A nanobody against the helical surface of FliJ

How does a binder hold on to helices whose surface mixes oily side chains with polar ones? Methionine, leucine and aromatic rings favor burial, while the glutamines among them need hydrogen bond partners in exchange for the water they lose. That is the problem at this site on the flagellar protein FliJ from Alcaligenaceae. Every structure and binding effect here is computed, not measured in a laboratory.

The target sequence: MKANASLQTLVDLSQNKVDDAARHLQELRTERDAAHSQLDMLQTYRQDYAQRLLNVGQTGVTMANYHNFRRFIVTLDQAISQQNSVIQALEEKMEQGRQLWYGHLQRLKAYETLIDRRLQTQQVQQQRMEQRNSDEIAARLFTRSQTAY

The starting nanobody: QVQLQESGGGTVQPGGSLKLSCSAAPELFSRGYAIGWFRQAPGQEREFVAGISGSGGSTYYADSVKGRFTISRDNAMNAVYLQMNSVKAEDTAVYYCAAARHVLLLAHGMGIDYWGQGTQVTVSS

Structure prediction before any mutation:
């Protein structure tokens, strides 16, 4: 009984760690999804801007305008590259968080198994004691019945 | 439609401190816009001061303000702050909040999607 109460405390603490790790993973997933949305926005912006540059080139463009367009595309490509690095860093954090979460989950399952085994052992011992008491009572009643006769 | 609103401007003595706030529409924060500050002194072109990425992980500063100004982002308040320390007379300007799809665009003064109305900062004894 007391050992099961101590194990239940360990289960409760381990469950909290599982829940905390899961919450952290969800926060990272939200960040990663937001970073992907930003990447999509930048890639669409680049595609639209590149199309406008082609249209301006067909109608004539000054050297100053061409230089400004080119500078913008280079800067936009740098922004896209930075965004890909942000996404990769988040994916690495998510893998680390997934491994931490799994470790906490395995510890929780181990404690739950120990509690189940102790409860089963206690139930078997209680059933054996109750059966022994019932057999003893029946034996006493049988003995009385034999002597009264 | 007001997407960015500055506040906190005023008069400050040289060497003093001032904190500017930029309140942004929640959709700019949820879409991860980079937000930053530009300033324009009389007779000058508008110049980049500081910018912060949508994630808050990347900050950029003009050389003239490095070490004196700090930009920060508060997603819960939908606000970006510019802490101005050790201010100088040449910091006197109208300060504008700006938003772009990436902080590098802010830093190069390109692709600015939204501008605030500006707040005056005056450094005088």
């Amino acid at each position: 009984m007391k050992a099961n109460a101590s194990l239940q405390t360990l289960v409760d603490l381990s469950q909290n760690k599982v829940d905390d790790a899961a919450r952290h993973l969800q926060e990272l997933r939200t960040e990663r999804d937001a970073a992907h949305s930003q990447l999509d926005m930048l890639q669409t912006y680049r595609q639209d801007y590149a199309q406008r540059l082609l249209n301006v080139g067909q109608t004539g463009v000054t050297m100053a305008n061409y230089h400004n367009f080119r500078r913008f595309i280079v800067t936009l490509d740098q922004a896209i590259s930075q965004q890909n690095s942000v996404i990769q860093a988040l994916e690495e954090k998510m893998e680390q968080g997934r491994q931490l979460w799994y470790g906490h989950l395995q510890r929780l399952k181990a404690y739950e198994t120990l509690i189940d085994r102790r409860l089963q052992t206690q139930q078997v011992q209680q059933q054996r004691m109750e059966q022994r008491n019932s057999d003893e009572i029946a034996a006493r009643l049988f003995t009385r019945s034999q002597t009264a006769y | 439609q007001v997407q960015l609103q500055e506040s906190g401007g005023g008069t400050v003595q040289p060497g003093g401190s001032l904190k500017l706030s930029c309140s942004a529409a929640p959709e700019l924060f949820s879409r991860g816009y980079a937000i930053g500050w530009f300033r324009q002194a009389p007779g000058q072109e508008r110049e980049f001061v500081a910018g912060i990425s949508g994630s808050g992980g990347s900050t950029y500063y003009a050389d003239s303000v490095k070490g004196r100004f700090t930009i920060s982002r508060d997603n819960a308040m939908n606000a970006v702050y510019l802490q101005m320390n050790s201010v100088k007379a040449e910091d006197t300007a109208v300060y504008y909040c700006a938003a772009a799809r990436h902080v590098l665009l802010l830093a190069h003064g390109m692709g600015i999607d939204y501008w605030g109305q500006g707040t005056q900062v005056t450094v005088s004894s």

Numbering runs sequentially along each chain, without an antibody scheme. Swaps are always in the binder, and each variant is built on the best design so far, the current lead.

We begin with Y33F in CDR1, which is predicted to leave the binder about as sticky as before. Without its hydroxyl, the ring settles against target M41, which it previously only grazed. Meanwhile, binder H102 and L104 lose their packing against target Q82. These changes may offset each other, and the starting design remains the current lead.

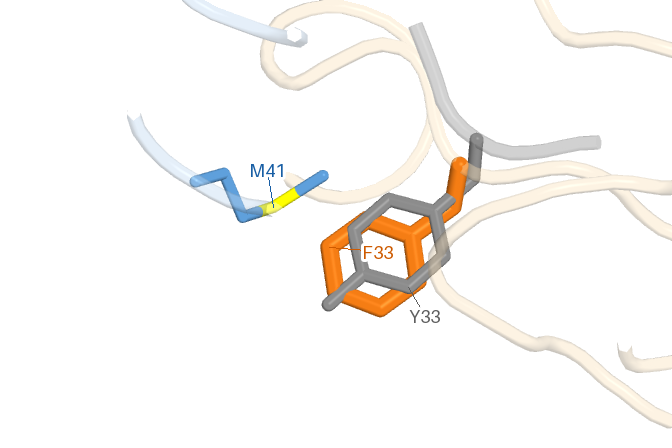
Y33F beside target M41, with the old side chain gray, the new one orange and the target blue. Only one of the repeated predictions is pictured each time, with dashes for its possible hydrogen bonds; the text counts only contacts that most of the models share.

For G111V in CDR3, the computed verdict is stabilizing for binding. Glycine only brushes target Y45 and F72, whereas valine rests against Y45. Binder R101 also gains packing and a hydrogen bond with target Q38, although binder G32 loses its backbone bond there, and L105 and M110 each give up some packing. Covering an aromatic ring with a small hydrophobic group plausibly helps. We carry G111V forward.

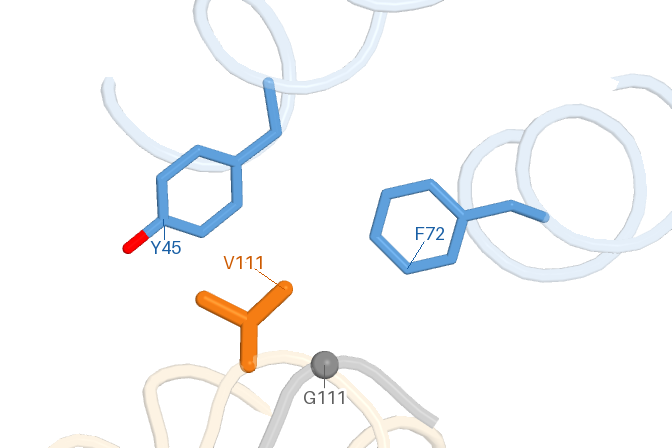
G111V with target Y45 and F72.

The variant with R31S in CDR1 and R101E and M110I in CDR3 is predicted to engage the target far less strongly than the current lead. No reliable bound arrangement emerges. In the lead, the binder's R31 backbone bonds to target Q38, R101 lies along target Q38, M41 and Y45, and M110 covers target F72 and T75. A shorter, oppositely charged residue at 101 is a reasonable suspect, but the swaps cannot be separated. None is kept.

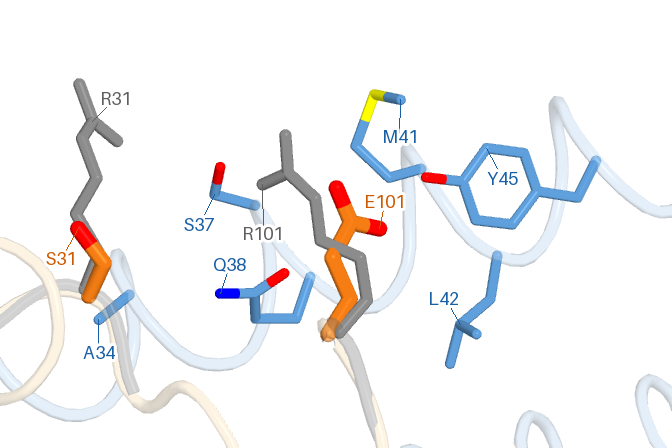
R101E and R31S laid onto the earlier pose, near target Q38, M41 and Y45.

The bottom line on S30N in CDR1 is that predicted binding is essentially unaffected. Both small polar side chains merely skim target A34. Elsewhere, binder D113 gains a hydrogen bond to target Y45 while binder H102 loses one to the backbone of target A79, apparently an even trade. The current lead stands.

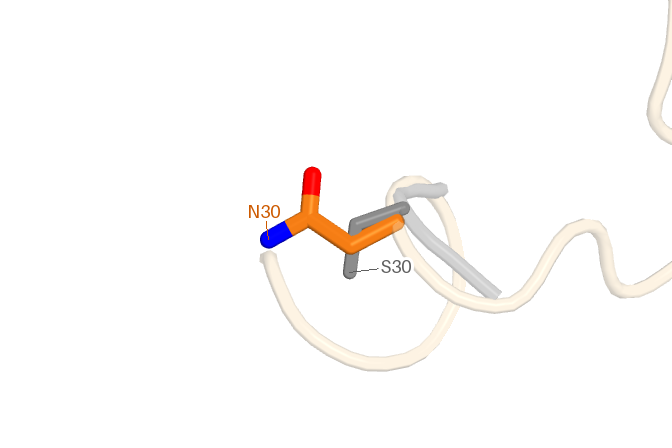
S30N, with no target residue close enough to be drawn.

With L104M and V111Y, both in CDR3, modelled target engagement is greatly reduced. In the current lead, the leucine sits against target Q78, A79 and Q82, and the valine against target Y45. The variant cannot be placed with confidence. Flexible methionine may fit less snugly, or tyrosine may be too large where valine fits. We keep neither.

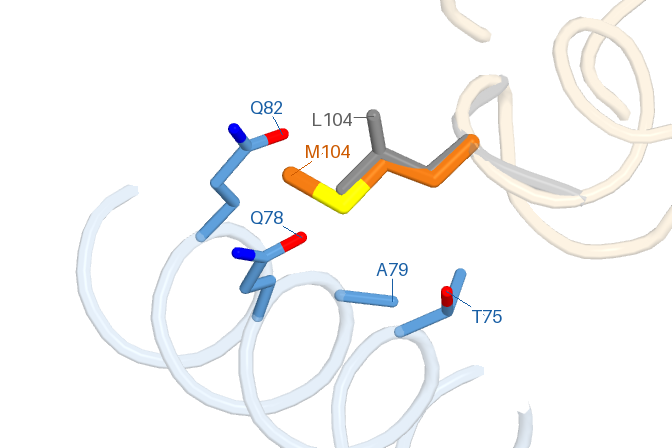
L104M laid onto the earlier pose, with target T75, Q78, A79 and Q82.

S55Y in CDR2 is predicted to make the binder less sticky. Serine has no steady partner here, and tyrosine reaches target V86. However, binder L104 loses its packing on target Q82, and binder H102 exchanges its hydrogen bond to the target A79 backbone for one to Q82. The bulky ring seems to win its contact at the expense of the CDR3 fit, so serine stays.

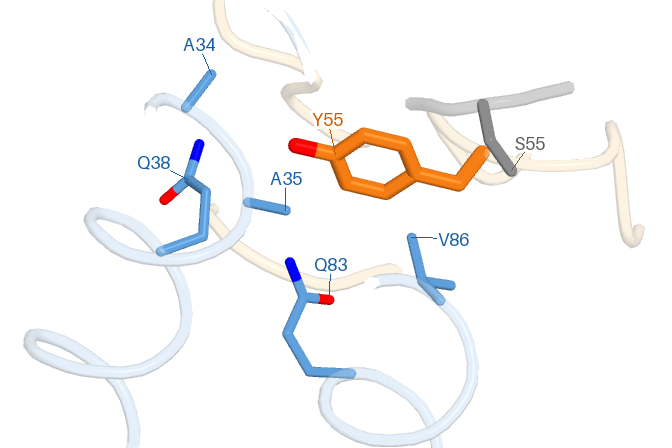
S55Y among target A34, A35, Q38, Q83 and V86.

For Y33F in CDR1 with L104F and L105S in CDR3, the computed verdict is strongly destabilizing for binding. The current lead has L104 against target Q78, A79 and Q82, and L105 against target Y45, but the variant finds no convincing position. Y33F alone was neutral on the starting design, so suspicion falls on the leucine swaps, one adding a rigid ring and the other removing hydrophobic surface. All are dropped.

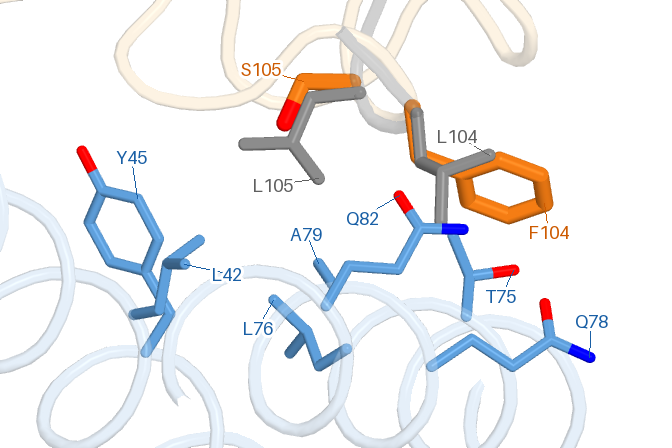
L104F and L105S laid onto the earlier pose, near target Y45, Q78, A79 and Q82.

The variant pairing G32A in CDR1 with L104K in CDR3 is expected to engage the target far more weakly than the current lead. Its placement is too uncertain to show new contacts. Lysine brings a charge to where leucine covers target A79, and alanine adds a methyl where glycine lies close to target A34 and Q38. Either could be costly, and neither is retained.

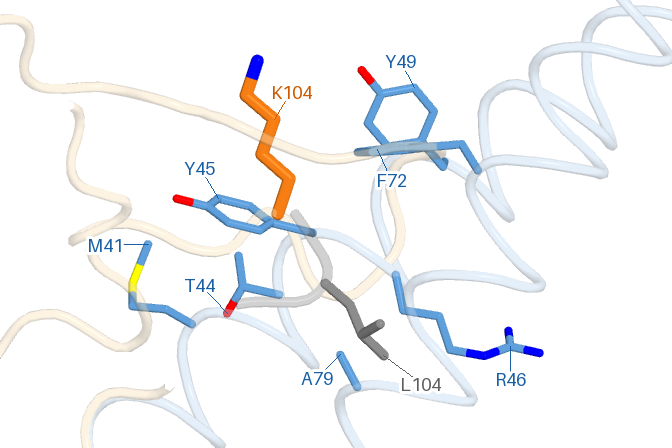
L104K laid onto the earlier pose, with target residues including Y45, F72 and A79.

For R31E in CDR1 with M110V in CDR3, the bottom line is improved predicted binding. Binder position 31 bonds to target Q38 through its backbone, and that bond survives the charge reversal. Valine covers target F72 and T75 as methionine did. Binder R101 gains packing on target L42 and a hydrogen bond to Y45, while binder L105 leaves target Y45 and picks up L76. Binder Y60 and H102 each lose a hydrogen bond. The loop may be better seated overall, though neither swap can claim the credit alone. Both join the current lead.

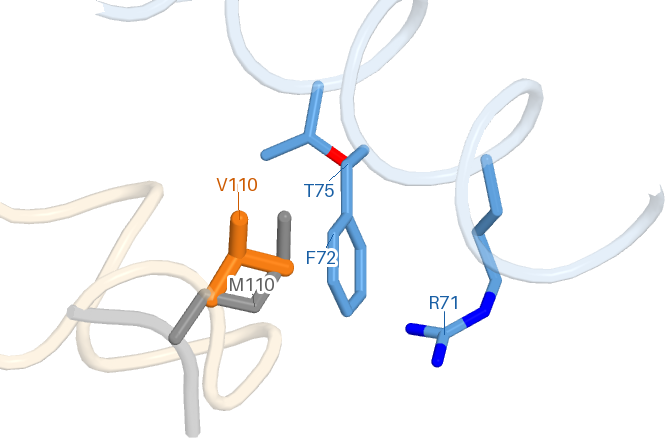
M110V with target R71, F72 and T75.

The modelled effect of R101P in CDR3 is sharply reduced target engagement. Arginine stretches across target Q38, M41, L42 and Y45, hydrogen bonding to Q38 and Y45. With proline, no dependable complex appears. Proline has neither the reach nor the hydrogen bond donors, and its constrained backbone may also distort the loop. Arginine stays.

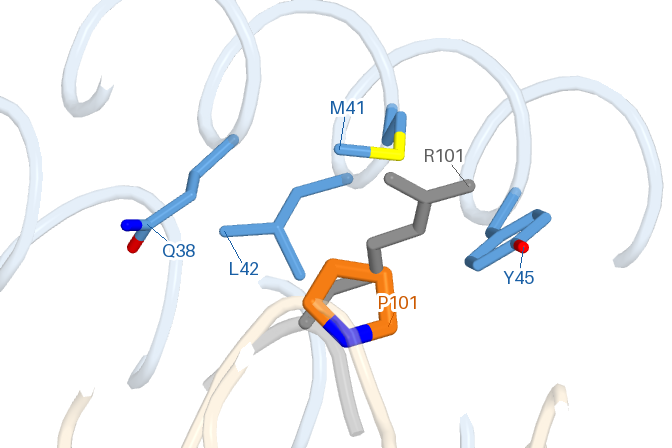
R101P laid onto the earlier pose, with target Q38, M41, L42 and Y45.

Together, E31Q in the binder's CDR1 and R101L in CDR3 are predicted to render it much less sticky. Glutamine preserves the backbone bond to target Q38. Leucine still lies against target M41, L42 and Y45, but cannot make arginine's hydrogen bonds, and binder H102 and L105 lose some packing. This suggests that hydrophobic contact alone is insufficient at 101, although E31Q may contribute. The current lead is unchanged.

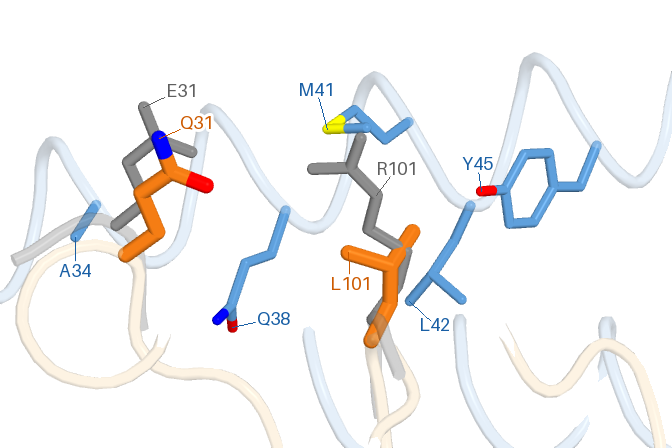
Binder swaps R101L and E31Q with target A34, Q38, M41, L42 and Y45.

For S30T, G56P and D113E, one in each CDR, the computed verdict is stabilizing for binding. Threonine grazes target A34 as serine did, proline just reaches target V86, and glutamate keeps aspartate's hydrogen bond to target Y45. Elsewhere, binder S55 now touches and hydrogen bonds to the target's E31, and the binder's H108 backbone bonds to target R71, while binder R101 lets go of target Y45. Proline may steady CDR2, but its role is not isolated. All three swaps go forward.

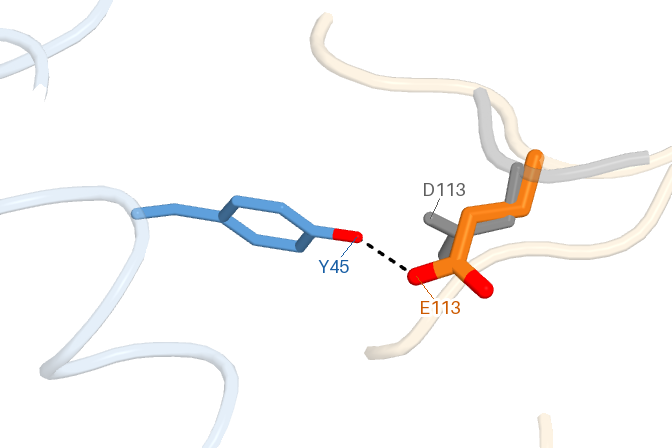
D113E beside target Y45.

The variant with G32W in CDR1 and L104I and E113D in CDR3 is predicted to engage far less strongly than the current lead. Tryptophan gains packing on target A34 and a backbone bond to Q38, but binder E31 and R101 lose their bonds to that glutamine. Isoleucine misses target Q78, and the shorter aspartate loses the bond to target Y45. Aspartate made that bond in an earlier lead, so length alone is an unlikely explanation. We set these swaps aside.

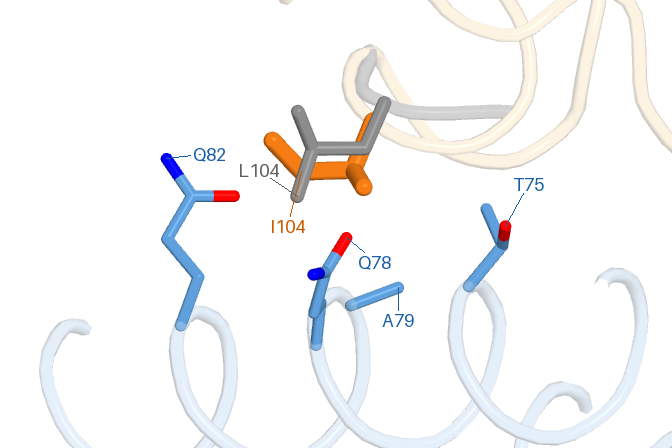
L104I with target T75, Q78, A79 and Q82.

The bottom line on Y60L in CDR2 with R101W in CDR3 is much poorer predicted binding. No trustworthy docking results. In the current lead, Y60 only brushes target Q82, whereas R101 bonds to target Q38 and lies over M41 and L42. A rigid indole may be a poor substitute for that flexible reach, though Y60L could share the blame. Neither is adopted.

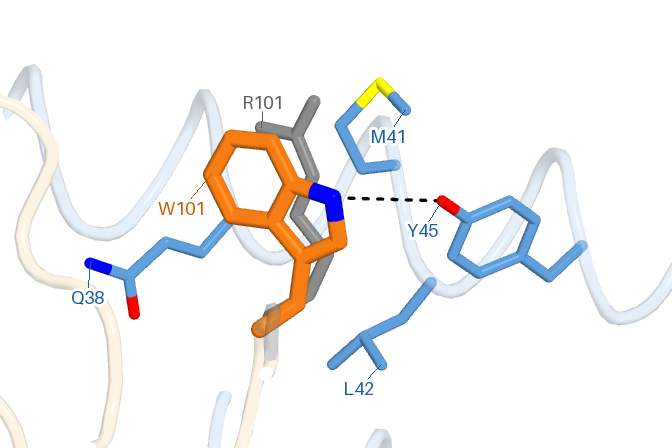
R101W laid onto the earlier pose, with target Q38, M41, L42 and Y45.

With Y33L in CDR1 and L104I and L105I in CDR3, modelled engagement falls far below that of the current lead. There, Y33 skims target Q38, L104 covers target Q78, A79 and Q82, and L105 meets target L42 and L76. The variant has no well-defined bound position. Isoleucine is about as oily as leucine but branches nearer the backbone, so shape may matter, as may the lost ring at 33. The lead stands.

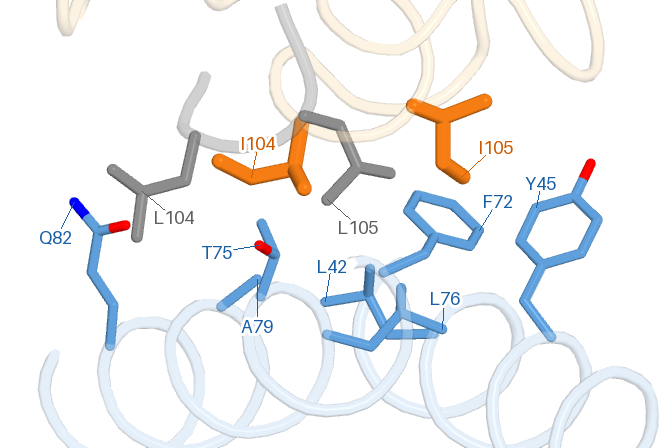
L104I and L105I laid onto the earlier pose, near target L42, L76, A79 and Q82.

The best design overall therefore carries S30T, R31E, G56P, M110V, G111V and D113E. It is predicted to bind far better than the start, with moderate confidence in its modelled interface.

Its sequence: QVQLQESGGGTVQPGGSLKLSCSAAPELFTEGYAIGWFRQAPGQEREFVAGISGSPGSTYYADSVKGRFTISRDNAMNAVYLQMNSVKAEDTAVYYCAAARHVLLLAHGVVIEYWGQGTQVTVSS

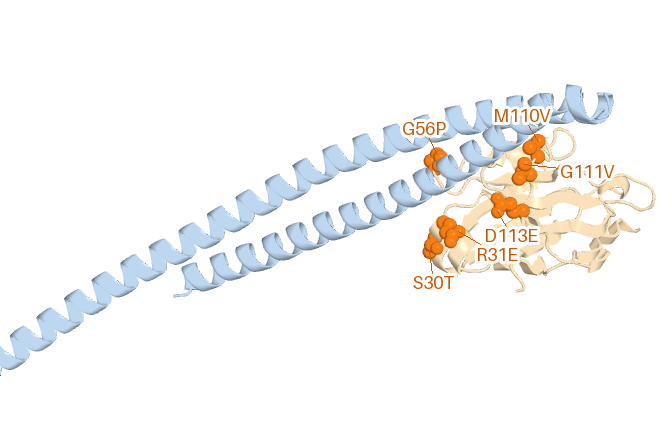
The final complex, with the target pale blue, the binder pale orange and side chains that differ from the start as orange spheres.

So what does this target want? The predictions favor an interface carried by CDR3. Arginine at 101 combines packing on target M41 and L42 with a hydrogen bond to Q38. Binder H102, never swapped, rests on target L42, A79, Q82 and Q83. Leucines at 104 and 105 cover the target around A79 and L76, and compact valines at 110 and 111 meet target F72, T75, Y45 and Y49. Hydrogen bonds border this patch, from an acidic side chain at 113, serine at 55 and the backbone at 31 and 108.

The predictions argue against replacing R101 or putting a bulky ring at 55. They also disfavor every variant that alters L104 or L105, although those swaps never come alone. Above all, they favor preserving the fit of CDR3 over gaining a contact that disturbs it.